Scientist: The target is an F-box associated domain-containing protein from Pooideae: MPAPFTKAEKIKSYALHPDGHTIFVSSYTSEVIAGTFSFDTKNCEWRRHGDWMLPFELEGYFDAELDAWVGLHLDGYICSCQVPSLSSSSSTLQQPKWKIAKDHKMWNPWYQLARGRGPTLTYMVNSRFFLVDCLAADGLEFQDAFGDSCGCVLNMTTFRLSYDREGNLKIKDRNTTSCRVSKQLSTFSPVAFWM
The starting minibinder is: GFIFIFDNGVEFKIDGDDDEEIEELVEKRFKRFKKLLEALKQIAKSLTDEEREAFLDTFLKVIPNPRFKQQIEKIYKEFKKEKEKK

Structure prediction before any mutation:
Amino acid sequence: MPAPFTKAEKIKSYALHPDGHTIFVSSYTSEVIAGTFSFDTKNCEWRRHGDWMLPFELEGYFDAELDAWVGLHLDGYICSCQVPSLSSSSSTLQQPKWKIAKDHKMWNPWYQLARGRGPTLTYMVNSRFFLVDCLAADGLEFQDAFGDSCGCVLNMTTFRLSYDREGNLKIKDRNTTSCRVSKQLSTFSPVAFWM
Amino acid sequence: GFIFIFDNGVEFKIDGDDDEEIEELVEKRFKRFKKLLEALKQIAKSLTDEEREAFLDTFLKVIPNPRFKQQIEKIYKEFKKEKEKK
């Protein structure tokens, strides 16, 4: 299969499949339809899975306990997405089922529109995650939060995900810590190091 | 402790995990990073020059990790050098 990317397409999200050698990529055009594709590094082949998109933005993280990819949904929620099985010879797959954790809106998507980038999700271990978001300081509008005279407030939230007995995705053990920083953090991505 | 280091050098420590859990986290992140980089190198090999440029232009925009982004830019540079030699 030829590569799926043309000059008109934009990538929405990607995720490493738990098989460890296949990357999934979702793309879209301004006019038309999403597509989800995978590249198998063992075969060096692209495969198209359908006209659907992965439900998360940016990177999705596989969590073995949830048996799902976890990522950020556009509406400010954490989501989980079933991972497609690749054992089938079928050229297309049904869109995976996915859920959002409706119990907590984790960030404000309006800041993503204004800043040009949203929060950052990092996978820790054992269904634990770390979310970093930059908020305006108290009483400031978005423009003032990124001006010369103020900084922003980093909200750093750790949390765990699980499914309840009804199969609903839930956020647990949520802990938020805030830190005031200089405005130069209008573009930031945390990198975790073990020390 | 478990430490996050931001682009500006700010550090944020998370308490409560034992050393084995933290070592597992670091190993898992490194292993995942290597697998993603290898996949992108293989993707670059599979693309024509035009497809590679289109892929890079749009893929870099969705990468949240700046160190990962830098590694991908290095891959793109290497393929431009090979193109110029051929």
Where do they meet?

Colleague: The binder's first strand pairs with target Val191 and Phe193, while its helices cover target Ile11, Tyr14, Phe39 and Trp46. Every structure and binding effect here is computed, not measured.

Scientist: For the first step, what does arginine in place of binder Pro64 do?

Colleague: Predicted binding strengthens greatly, so it stays. This loop proline made a backbone hydrogen bond to target Ser189. Arginine lies against target Leu58, Gly118 and Thr120 and hydrogen-bonds to the backbone of Gly118 and Pro119. Its reach and hydrogen-bond donors probably suit that loop.

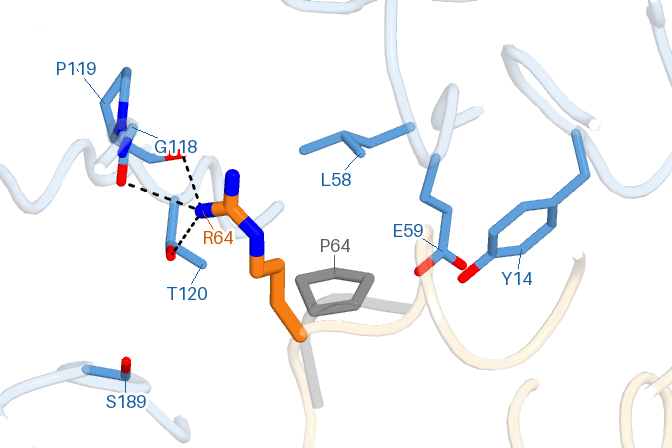
Arginine in place of Pro64 near target Gly118, Pro119 and Thr120, with the old side chain gray, the new orange and target residues blue. The close-ups each come from a single predicted structure, whose polar contacts are dashed; the text counts only contacts that most of the models share.

Scientist: Do serine in place of Leu36 and isoleucine in place of Thr58 impair binding?

Colleague: Yes, severely in the prediction, leaving no reliable pose. Leucine touched target Leu16, and threonine touched target Ile11 and hydrogen-bonded to its backbone. Losing either nonpolar bulk or a hydroxyl could be responsible.

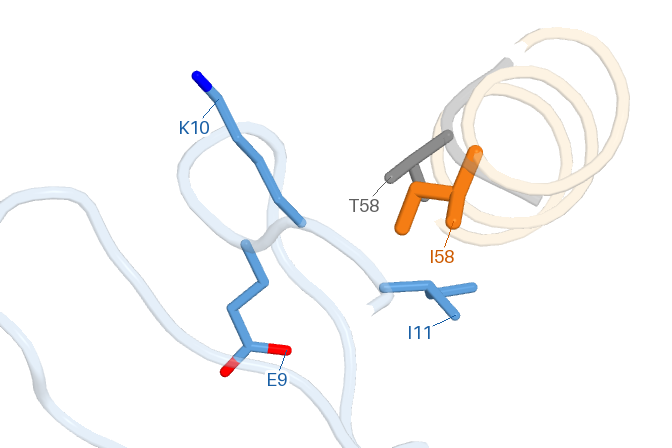
Isoleucine in place of Thr58, laid onto the earlier pose, near target Lys10 and Ile11.

Scientist: Is leucine in place of Phe55 tolerated?

Colleague: No, predicted affinity falls sharply, and the binder cannot be placed with confidence. The ring in its second helix rested against target Phe5 and Ile11. Leucine is also hydrophobic, so size or aromatic shape seems to matter.

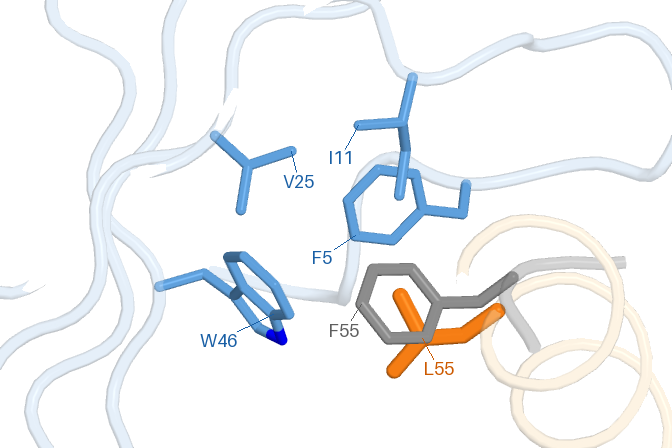
Leucine in place of Phe55 near target Phe5, Ile11 and Trp46.

Scientist: What would you expect from alanine in place of Val26?

Colleague: Roughly unchanged binding, so valine stays. Both touch target Trp194, suggesting that a methyl group suffices.

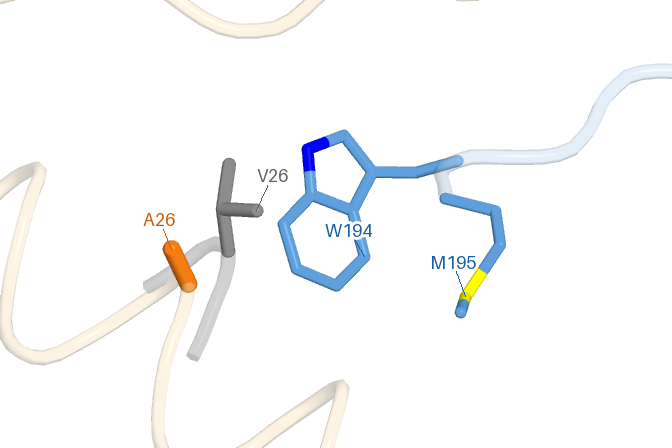
Alanine in place of Val26 near target Trp194.

Scientist: What is the impact of valine in place of Arg64?

Colleague: Predicted binding weakens. Valine touches target Thr120 and Val191 but loses the hydrogen bonds to Gly118 and Pro119, supporting the idea that this spot favors a long donor.

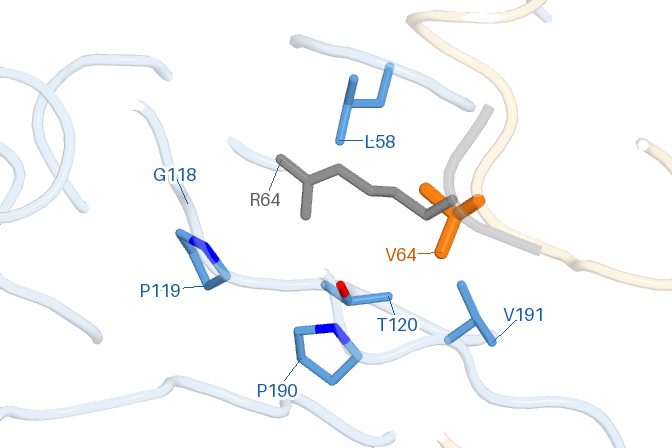
Valine in place of Arg64 near target Gly118, Thr120 and Val191.

Scientist: Does alanine in place of Arg32 hurt?

Colleague: Yes, modelled binding is impaired. From the first helix, arginine formed a salt bridge with target Glu59, hydrogen-bonded to the Gly60 backbone and leaned on Tyr61. Alanine only grazes target Leu16, lacking the charge and length this acidic spot apparently wants.

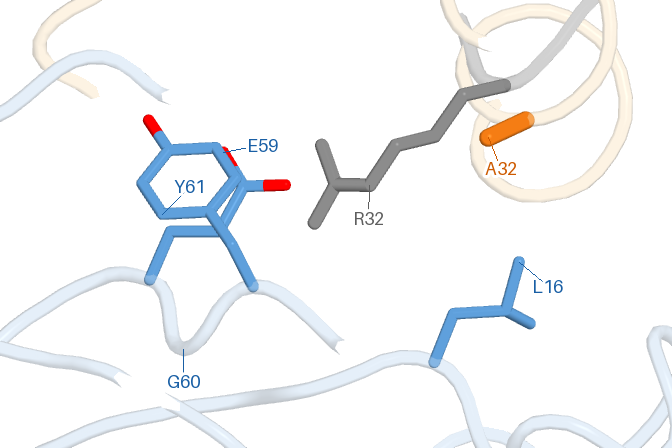
Alanine in place of Arg32 near target Glu59, Gly60 and Tyr61.

Scientist: Are methionine in place of Phe2 and phenylalanine in place of Ser46 tolerated?

Colleague: No, predicted affinity drops. Methionine keeps target Trp194 but loses Met124. The new ring meets target Phe39, Cys44 and Trp46, but serine's hydrogen bond to Trp46 goes, as does binder Asp17's salt bridge with target Arg128. Neither substitution can be singled out.

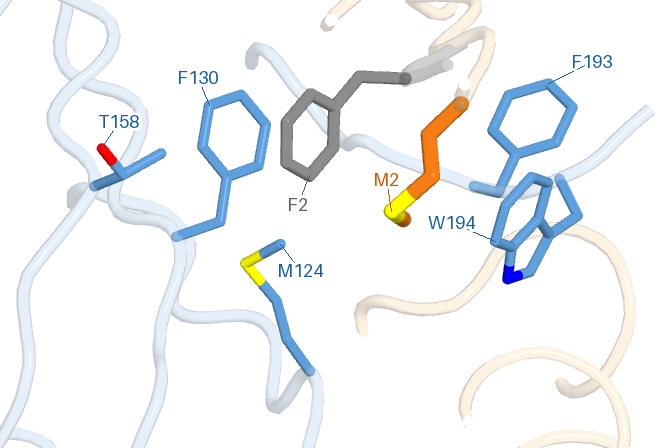
Methionine in place of Phe2 near target Met124 and Trp194.

Scientist: What about glycine in place of Phe2 with lysine in place of Phe55?

Colleague: Expect much weaker binding, with no dependable pose. The rings that met target Met124 and Trp194, and Phe5 and Ile11, are gone. Given the leucine result, putting a charge at binder position 55 might be enough alone.

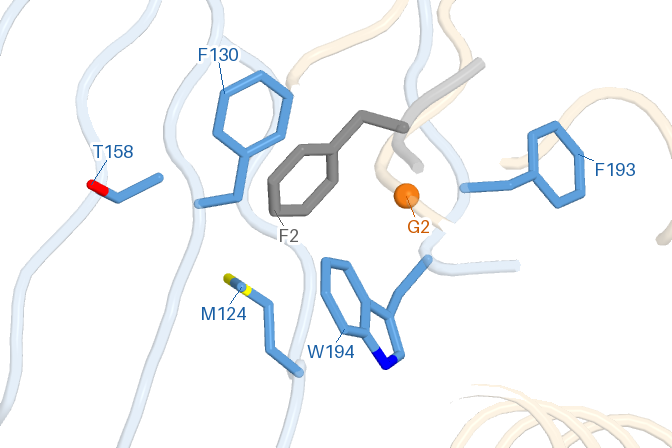
Glycine in place of Phe2 near target Met124 and Trp194.

Scientist: How do valine in place of Phe6 and glutamine in place of Arg32 affect binding?

Colleague: It decreases in the model. Phenylalanine lay against target Leu154, Phe188 and Pro190. Valine instead touches target Phe193 and pairs with the Val191 backbone, while binder Ile3 loses its pairing, suggesting a slipped strand. Glutamine loses the salt bridge to target Glu59. Both may contribute.

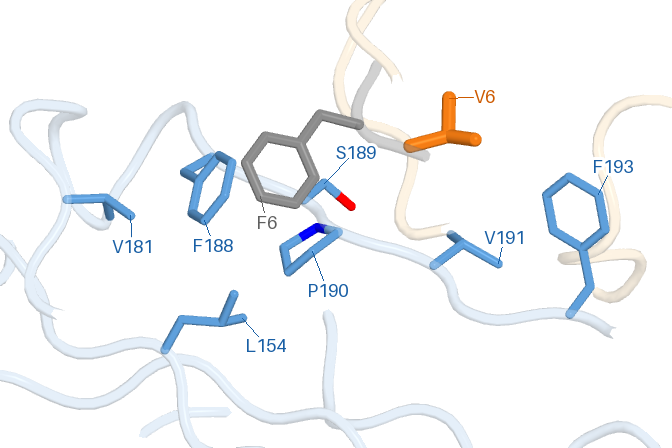
Valine in place of Phe6 near target Leu154, Val191 and Phe193.

Scientist: Do isoleucine in place of Leu25 and asparagine in place of Ala54 impair binding?

Colleague: No, predicted binding improves, and both join the best design so far. Isoleucine keeps target Val125 and trades Trp194 for Met124. Asparagine keeps target Lys7 and also reaches Thr6. Either might fit more closely, so the credit is unassigned.

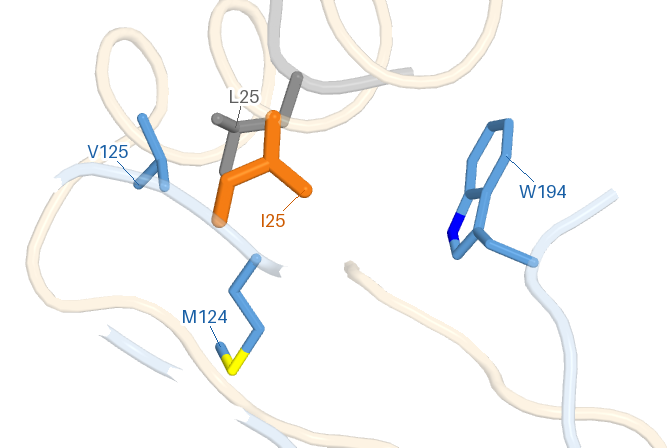
Isoleucine in place of Leu25 near target Met124, Val125 and Trp194.

Scientist: Are glutamine in place of Glu21 and glutamine in place of Arg67 tolerated?

Colleague: Yes, with about the same predicted affinity, though neither is kept. Position 21 swaps its salt bridge with target Arg128 for a brush with Asn126, and position 67 leaves target Met195. Those interactions appear dispensable.

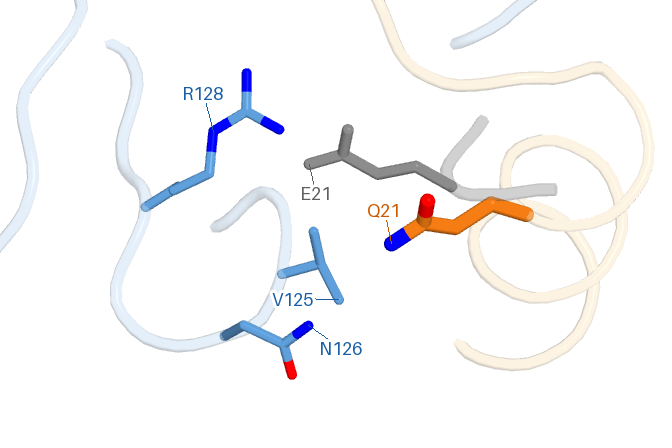
Glutamine in place of Glu21 near target Asn126 and Arg128.

Scientist: What would you expect from glycine in place of Ile43?

Colleague: Expect stronger binding, and it is carried forward. Isoleucine sat against target Phe39 and Trp46, whereas glycine's backbone hydrogen-bonds to Trp46. Binder Leu47 and Asn54 gain contact with target Phe5. Glycine usually destabilizes helices, but here it may let this one settle closer.

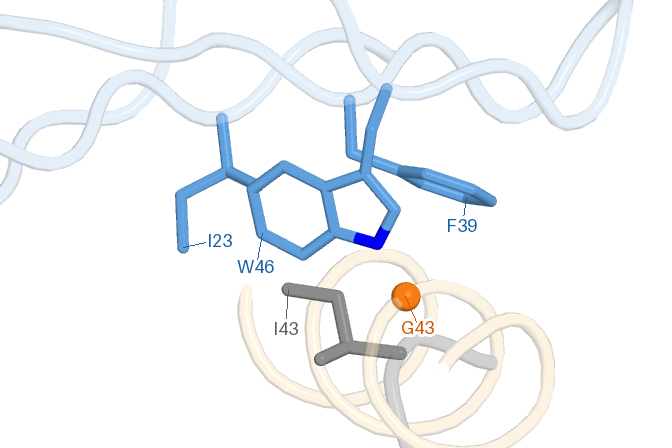
Glycine in place of Ile43 near target Phe39 and Trp46.

Scientist: What is the impact of leucine in place of Phe4 with proline in place of Glu20?

Colleague: Predicted binding weakens and the pose shifts. Phenylalanine met target Thr122, Phe130 and Ala192; leucine meets Val132, Leu154 and Ala192. Position 20 has no lasting target contact either way, but proline could disturb its helix, so the cause is uncertain.

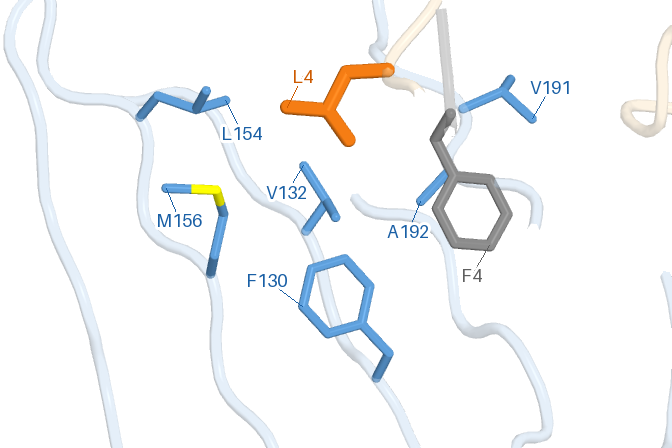
Leucine in place of Phe4 near target Phe130, Val132 and Leu154, with the old binder laid onto the new pose.

Scientist: Does alanine in place of Val26 impair the best design so far?

Colleague: No, modelled binding is again left intact, and contact with target Trp194 persists. Valine remains.

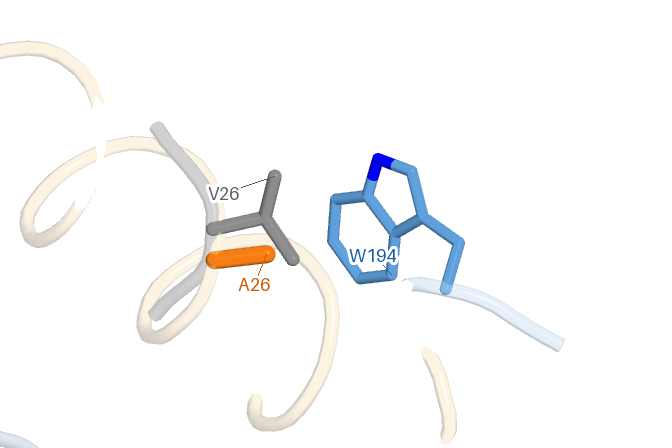
Alanine in place of Val26 beside target Trp194.

Scientist: Is glutamine in place of Arg29 tolerated?

Colleague: Yes, predicted affinity is about level, so arginine stays. Glutamine keeps the hydrogen bond to target Tyr123's backbone, adds one to Met124's and touches Trp194. Binder Arg64 now lies near target Arg117, and their like charges may offset any gain.

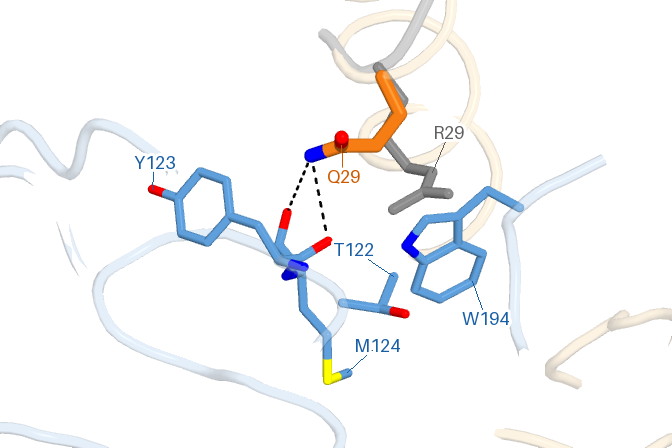
Glutamine in place of Arg29 near target Tyr123, Met124 and Trp194.

Scientist: And arginine in place of Glu24 with isoleucine in place of Ala39?

Colleague: Expect similar binding, and neither is adopted. Position 24 only skims target Val125 with either charge. Isoleucine keeps alanine's contact with target Ile23 and adds His21 and Thr41, without evident benefit.

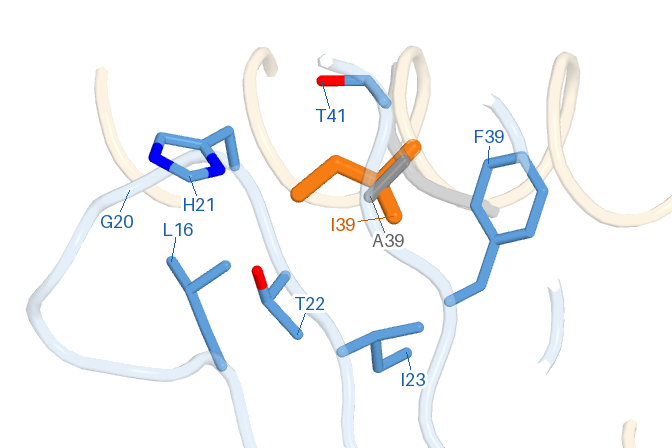
Isoleucine in place of Ala39 near target His21, Ile23 and Thr41.

Scientist: Which design comes out best?

Colleague: The one carrying Ile25, Gly43, Asn54 and Arg64, predicted to bind far better than the start, with a confidently modelled interface: GFIFIFDNGVEFKIDGDDDEEIEEIVEKRFKRFKKLLEALKQGAKSLTDEERENFLDTFLKVIRNPRFKQQIEKIYKEFKKEKEKK

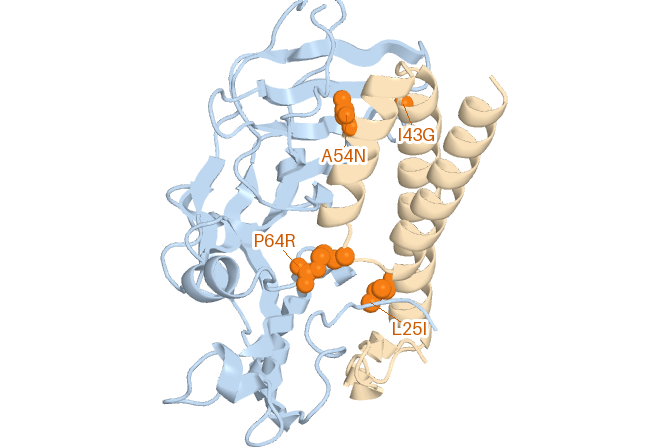
The final complex, with the target pale blue, the binder pale orange and side chains that differ from the start as orange spheres.

Scientist: So what does this target want from a binder?

Colleague: The predictions favor a long hydrogen-bond donor at binder position 64 for the target's Gly118 loop, arginine at 32 for target Glu59, and phenylalanine at 55 against target Phe5 and Ile11. At 43 they prefer glycine to isoleucine, beside target Trp46. On evidence from paired substitutions only, they also favor Ile25 with Asn54, and keeping the binder's Phe2, Phe4, Phe6, Leu36, Ser46 and Thr58. Positions 21, 24, 26, 29, 39 and 67 look more forgiving. Avoid shortening the arginines at 32 and 64, replacing the ring at 55, or disturbing the first strand's aromatic fit.